# Nanobody design against the Bacillales hydrolase Cof

This site on the hydrolase Cof from Bacillales mixes acidic loops with aromatic and aliphatic side chains. A binder must cover the greasy surfaces while supplying partners for any polar groups it buries. All structures and binding outcomes here were computed, not measured.

Target sequence: MINTRRMIFFDVDGTLLDQHQRLPSSTKNAIKALQRDGHEIAIASGRSPFMIDDLAEELQIDSYVGFNGQYVILKGELIYHNPIESELLSSFSQFAIGNHHPLVYLNQESMRSNILYHSRIETCIAVLQHEHPKYDPQFHINRKIYQAMLFCTEDEELNYRNHFKGLEFVRWHPYAMDVLPAGGSKAIGIAQLIAKLGFSPDEVYAFGDNLNDIEMFRYVGNSVAMGNSPVSLKRLAQFVTTDVDQDGIANGLRMMGLIL

Starting nanobody: QVQLQESGGGLVQPGGSLRLSCAASGSSLSGSTVGWYRQAPGKQREPVAISARFGTTEYAEPVKGRFTISRDNAQNKVYLQMNSLKPEDTAVYYCWLTRYFWRQLSWGQGTQVTVSS

The predicted pose of the binder on its target:
């Protein structure tokens, strides 16, 4: 039935994928059911596009909001992006080099390091099941860069936050921080997509599980928090479903009447 | 919400052994990188050992050959076996856990290790 066509956005980590990075079979089947009914589906994630590719292929989803709103694909076509501003990236890069802090640059296709080898890079990137990124100190030249990783400890980070207010720094490892354009939001990316598709926010559903989903939940008409979400996100959401590993997507979609 | 609780600290003589334990709740260790830091009185925190998500271990130079990090994913615990302990190993030991895709770094409250005769 395509006459009640809706738009559904899914976060990845803790929403589509469980804590083991596995796609539950009930989730895959529910997504297939949505697609058979002609609903529009997209991923809304903080991940880079190359970290989404395998999941998107498995689920046959060709639209997504990546880099936390800064890179938006509609049915394979780039429709919006907001890379790190070139002069800001250059200034930040020179500052990191001067402090002897290695960098990794990320775009939609890959990541590259500005140093041939560094043990901190190798250790941290192993978290992503990835070998040390290939060396390309000019990777950011003539390419749009949406994220970097800065390899320094907490004791070494003091001056970055004060010097580079156009960037957001998020520590995820004792040796590393992600470096993002300030002001990113999944809601911005969702707005770009639904404008092109002709949906109003009231026709949109969003599933998420974490604090970077707050703006998305405030924007869409139908917000659904996973059972594994923080209490603050559950209180914001219009609906709460079960945990990601307890059929949360399928149960949430049934609760909304979107699948049988 | 990942929570980490260290245990197994205490007083031990030089040359002795001690095994620290860190119990994780709110997340599975099998999807995480975990490690240990320590902080001696009046000193900055320093790394001790890392168990990467997919099998690599790393050790700080002062502890290489004496300390071994391991994990038990079924019990959701990480361990630090400390052998041949020296007075300079006296510190509060902190367990930590990272989940990259949530941009999350979690710390335990620490357990005291004291090495003295």

Numbering runs sequentially along each chain, not by an antibody scheme. Every edit was to the nanobody, and each design was built from and compared with the incumbent, the best design so far.

## 1. Positions 58, 98 and 100

Changing glutamate 58 to aspartate, threonine 98 to tyrosine and tyrosine 100 to leucine pushed predicted binding downward. No reliable pose emerged. In CDR2, Glu58 had hydrogen-bonded to target Thr123. In CDR3, Thr98 had bonded to the backbone of target Trp172, while Tyr100 lay against the target's Met51, Leu128, Met149 and Trp172 and bonded to its Gln147 and Asp178. Leucine cannot make those bonds, though any of the edits may have contributed.

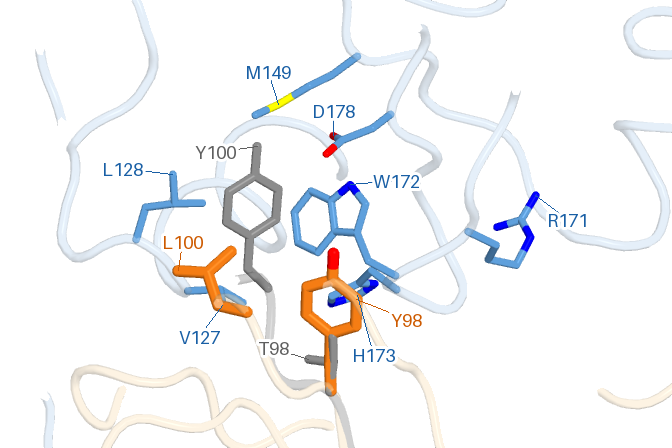
Tyrosine 100 to leucine and threonine 98 to tyrosine, overlaid on the earlier pose near target Trp172 and Asp178, with old side chains gray, new ones orange and target residues blue. Only one of the repeated predictions is pictured each time, with dashes for its possible hydrogen bonds; the discussion ignores those that don't recur across predictions.

## 2. Positions 101 and 105

Phenylalanine 101 to leucine with leucine 105 to phenylalanine, both in CDR3, seemed to leave predicted affinity far lower. Phe101 had rested against target Asp13, Gln21, Arg47 and Met51, and Leu105 against the target stretch from Arg171 to Pro174. Both edits kept hydrophobic character, so shape may have mattered, but the complex was too uncertain to tell.

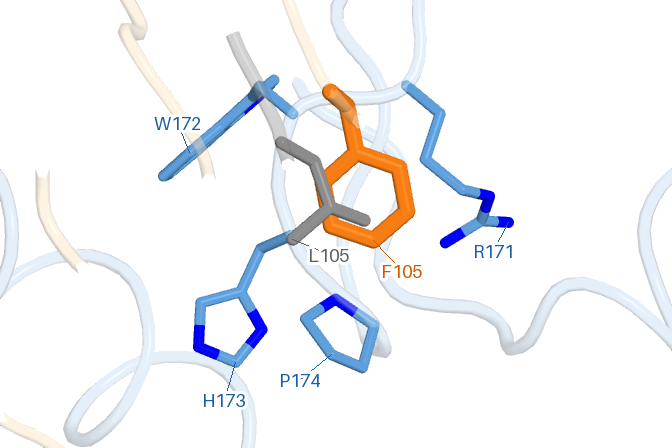
Leucine 105 to phenylalanine beside target Arg171, Trp172, His173 and Pro174.

## 3. Positions 54, 96 and 98

This design changed phenylalanine 54 to histidine, tryptophan 96 to histidine and threonine 98 to tryptophan. Predicted affinity worsened sharply, with no dependable pose. Phe54 in CDR2 had touched target Gln129, and Trp96 in CDR3 had covered target His173 and Pro174. Histidine offers less nonpolar surface, and an indole at 98 may have crowded the target backbone.

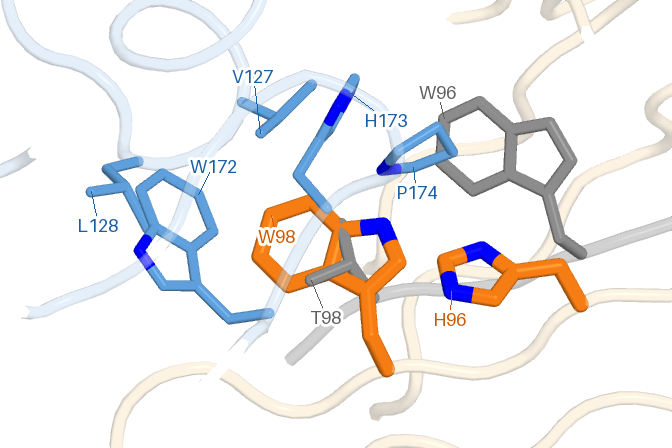
Threonine 98 to tryptophan and tryptophan 96 to histidine near target Trp172, His173 and Pro174.

## 4. Positions 100 and 103

When tyrosine 100 to phenylalanine and arginine 103 to histidine went into the binder, predicted affinity fell steeply. Both original CDR3 residues had engaged target Gln147 and Asp178, with Arg103 forming a salt bridge to the aspartate. Phenylalanine lacks the hydroxyl, and histidine is short and mostly neutral. The carboxylate plausibly lost its partners, although no trustworthy pose was available to confirm this.

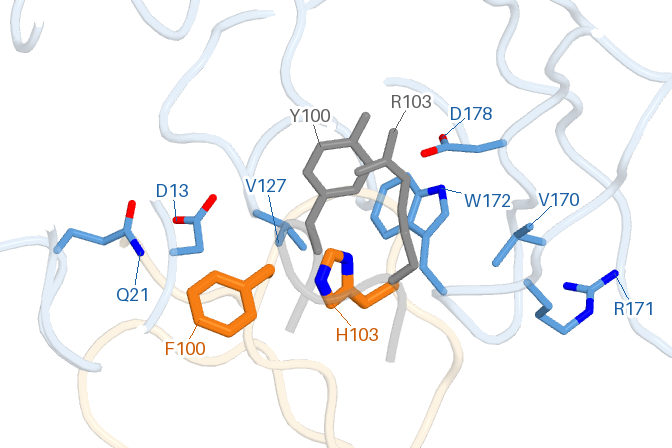
Tyrosine 100 to phenylalanine and arginine 103 to histidine, overlaid on the earlier pose near target Val170, Trp172 and Asp178.

## 5. Positions 100, 101 and 102

With tyrosine 100 to phenylalanine, phenylalanine 101 to histidine and tryptophan 102 to isoleucine, the predicted binding ranked far below the incumbent's. The binder could not be placed with confidence. Trp102 had lain against target Asp13, Gly14 and Asn210 and hydrogen-bonded to target Asp209. Removing donors at both 100 and 102 probably suited this acidic region poorly.

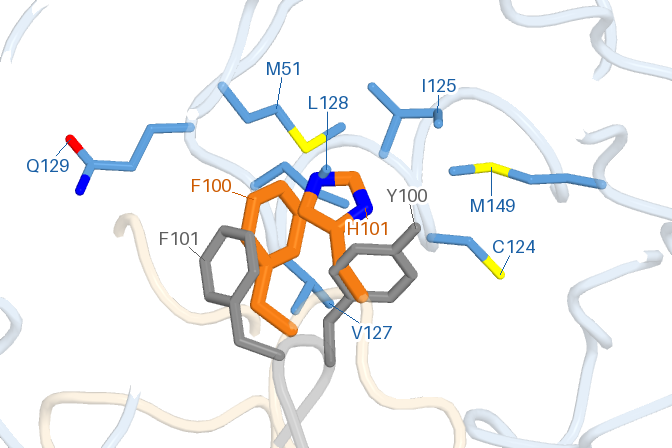
Tyrosine 100 to phenylalanine and phenylalanine 101 to histidine, overlaid on the earlier pose near target Met51, Leu128 and Met149.

## 6. Positions 52, 56 and 101

The modeled complex suggested that alanine 52 to isoleucine, threonine 56 to arginine and phenylalanine 101 to glutamine tightened binding. Neither CDR2 position had made steady contact before. Now Ile52 reached target Ala126, and Arg56 grazed it and target Glu122. Gln101 kept only the contact with target Asp13, and Trp102 slipped off target Gly14.

The ring at 101 was evidently dispensable here, and added CDR2 contact may explain the gain. All three edits were carried forward.

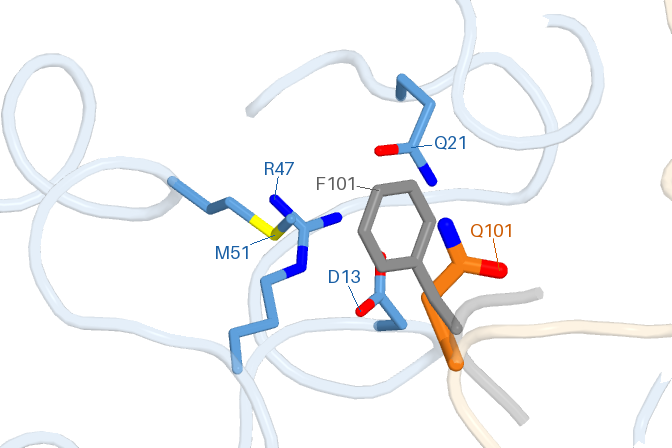
Phenylalanine 101 to glutamine among target Asp13, Gln21, Arg47 and Met51.

## 7. Positions 101 and 103

Glutamine 101 to leucine with arginine 103 to lysine drove predicted binding far downward and left no credible pose. Gln101 had sat against target Asp13. Arg103 had paired with target Asp178, bonded to target Gln147 and lain along target Val170 and Leu180. Lysine preserves the charge, and leucine at 101 had also featured in design 2, which cast some suspicion on the leucine without isolating it.

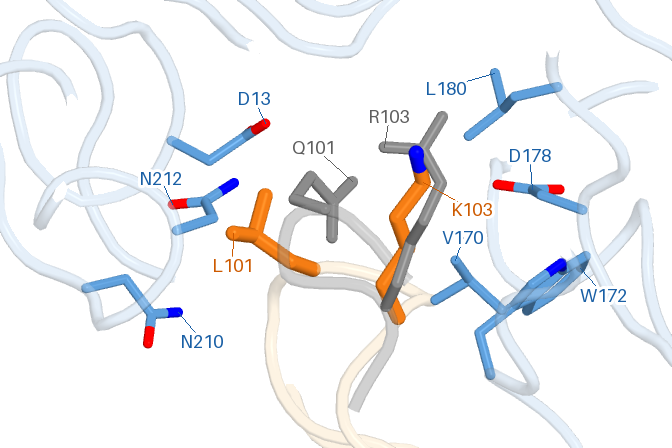
Arginine 103 to lysine and glutamine 101 to leucine near target Asp13, Val170 and Asp178.

## 8. Positions 53, 58 and 103

Arginine 53 to threonine, glutamate 58 to asparagine and arginine 103 to tryptophan appeared to leave predicted affinity much lower. The binding mode was unresolved. Arg53 in CDR2 had only brushed the target, whereas Glu58 had bonded to target Thr123. Tryptophan at 103 is bulky and cannot form a salt bridge with target Asp178, making it a plausible cause.

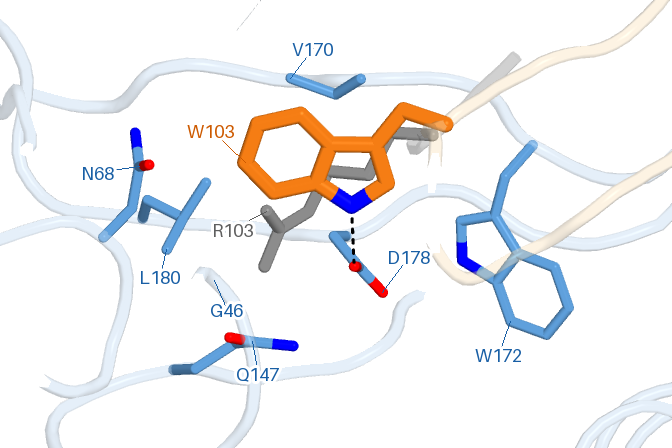
Arginine 103 to tryptophan near target Gln147, Val170, Asp178 and Leu180.

## 9. Positions 33, 102 and 103

This design changed threonine 33 to glutamine, tryptophan 102 to tyrosine and arginine 103 to lysine. Predicted affinity improved greatly, and all three edits entered the incumbent.

In CDR1, Thr33 had simply touched target Val127, but the longer Gln33 hydrogen-bonded to target His173 and the backbone of target Thr123. Trp102 had by then only been packing, whereas Tyr102 bonded to target Asp209 and the backbone of target Asp13 and Gly14. Lys103 lost the bond to target Gln147 but kept the salt bridge, so lysine was acceptable in this setting.

Elsewhere, the binder's Ile50, Arg53 and Tyr100 gained packing on target Tyr175, Gln129 and Val127 respectively, while Ile52 left target Ala126. The new hydrogen bonds likely helped, though the credit could not be divided.

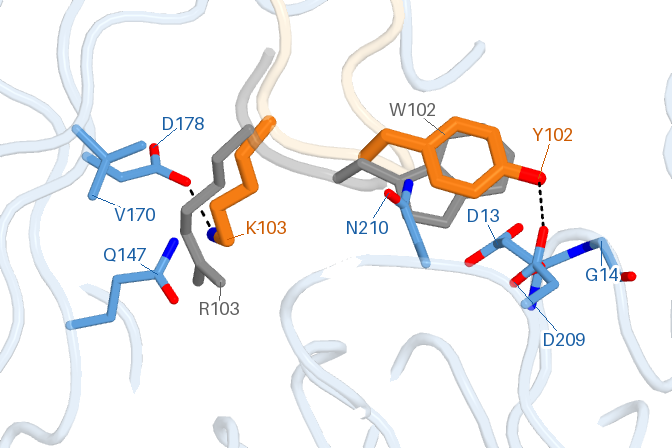
Arginine 103 to lysine and tryptophan 102 to tyrosine near target Asp13, Gly14, Asp178 and Asp209.

## 10. Positions 53, 98 and 105

When arginine 53 to asparagine, threonine 98 to tyrosine and leucine 105 to isoleucine were introduced, predicted affinity dropped heavily. No convincing pose remained. Arg53 had touched target Gln129, while Thr98 and Leu105 both met target Trp172. A large ring at 98 or a β-branch at 105 may have fitted badly against that strand.

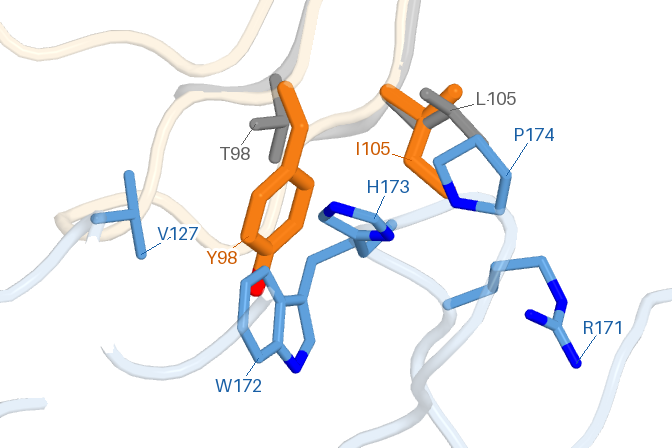
Leucine 105 to isoleucine and threonine 98 to tyrosine, overlaid on the earlier pose beside target Arg171 to Pro174.

## 11. Positions 53 and 54

With arginine 53 to tyrosine and phenylalanine 54 to proline, the binder was predicted to rank above the incumbent, and it took that place. Arg53 had touched target Gln129, but Phe54 no longer made steady contact, and neither new residue did. The contacts did not explain the gain. Proline might have stiffened CDR2.

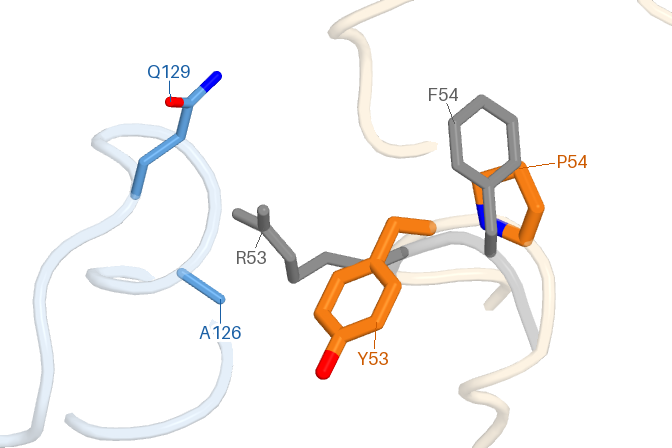
Arginine 53 to tyrosine and phenylalanine 54 to proline near target Ala126 and Gln129.

## 12. Positions 57 and 100

The model suggested that threonine 57 to isoleucine with tyrosine 100 to valine loosened binding. Position 57 in CDR2 had no steady target contact either way. Val100 merely skimmed target Val127 and Gln129, giving up tyrosine's extensive packing and its bonds to target Gln147 and Asp178. That loss probably outweighed the extra packing gained by the binder's Gln33 and Thr98.

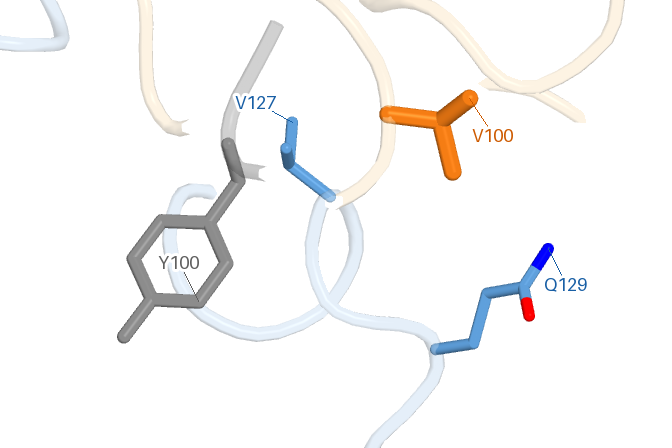
Tyrosine 100 to valine near target Val127 and Gln129, with the old binder overlaid on the new pose.

## 13. Positions 28, 52 and 102

Serine 28 to alanine, isoleucine 52 to threonine and tyrosine 102 to phenylalanine moved predicted binding downward. In CDR1, Ala28 settled on target Gln19, which serine had only grazed. Thr52 barely reached target Thr123, where isoleucine had packed. Phe102 lost tyrosine's hydrogen bonds and only brushed target Asp209 and Asn210. The missing hydroxyl was a likely cause, perhaps alongside the smaller residue at 52.

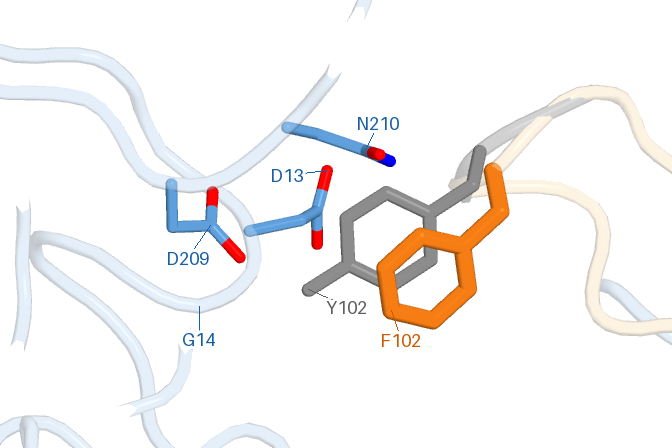
Tyrosine 102 to phenylalanine near target Asp13, Gly14, Asp209 and Asn210.

## 14. Positions 57 and 98

Threonine 57 to leucine with threonine 98 to valine seemed to leave predicted affinity about where it was, so the incumbent stayed. Leu57 made no steady contact. Val98 gave up the bond to the backbone of target Trp172 but packed on target Val127 and His173.

The binder's Tyr100 lost target Leu128, Gln147 and Met149 and gained target Gln129, while Gln101 bonded to the backbone of target Val127 and Leu128. These shifts may have balanced out. Together with the aromatic edits, the result suggested that size mattered more than the hydroxyl at 98.

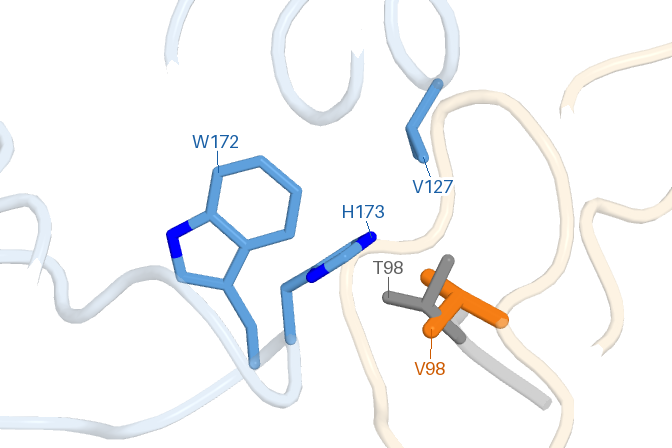
Threonine 98 to valine beside target Val127, Trp172 and His173.

## What the predictions favor

Design 11 was the best overall, with a confidently modeled interface and predicted binding far better than the start. It carried Gln33, Ile52, Tyr53, Pro54, Arg56, Gln101, Tyr102 and Lys103.

Final nanobody: QVQLQESGGGLVQPGGSLRLSCAASGSSLSGSQVGWYRQAPGKQREPVAISIYPGRTEYAEPVKGRFTISRDNAQNKVYLQMNSLKPEDTAVYYCWLTRYQYKQLSWGQGTQVTVSS

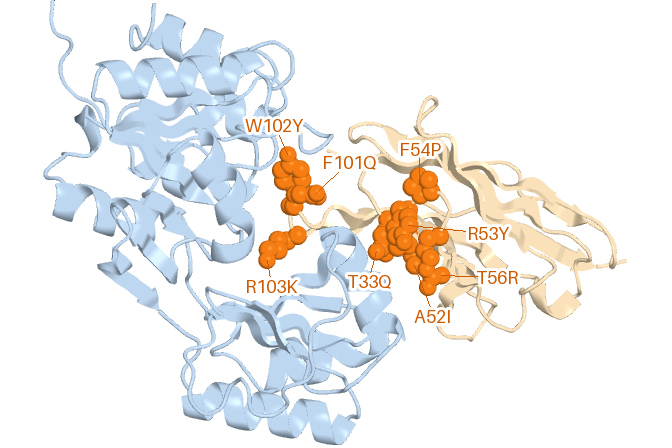
The final complex, with the target pale blue, the binder pale orange and side chains that differ from the start as orange spheres.

CDR3 carried most of the modeled interface. The predictions favored tyrosine at 100, with its ring among nonpolar target residues and its hydroxyl near target Gln147 and Asp178. They also favored tyrosine at 102 for the target's Asp13, Gly14 and Asp209, and a long cation at 103 for target Asp178. Glutamine suited 101.

Trp96, a small residue at 98 and Leu105 covered the target's Arg171 to Pro174 stretch, helped by framework Tyr37 and Trp107. Around target Thr123, the preferred combination was Gln33 and Glu58 for hydrogen bonding and Ile52 for packing.

The predictions disfavored designs that removed the hydroxyl at 100 or the donor at 102, neutralized 103, put an aromatic at 98 or leucine at 101, or replaced Trp96, Leu105 or Glu58. Every edit was tested alongside others, so these preferences remained inferences about individual positions.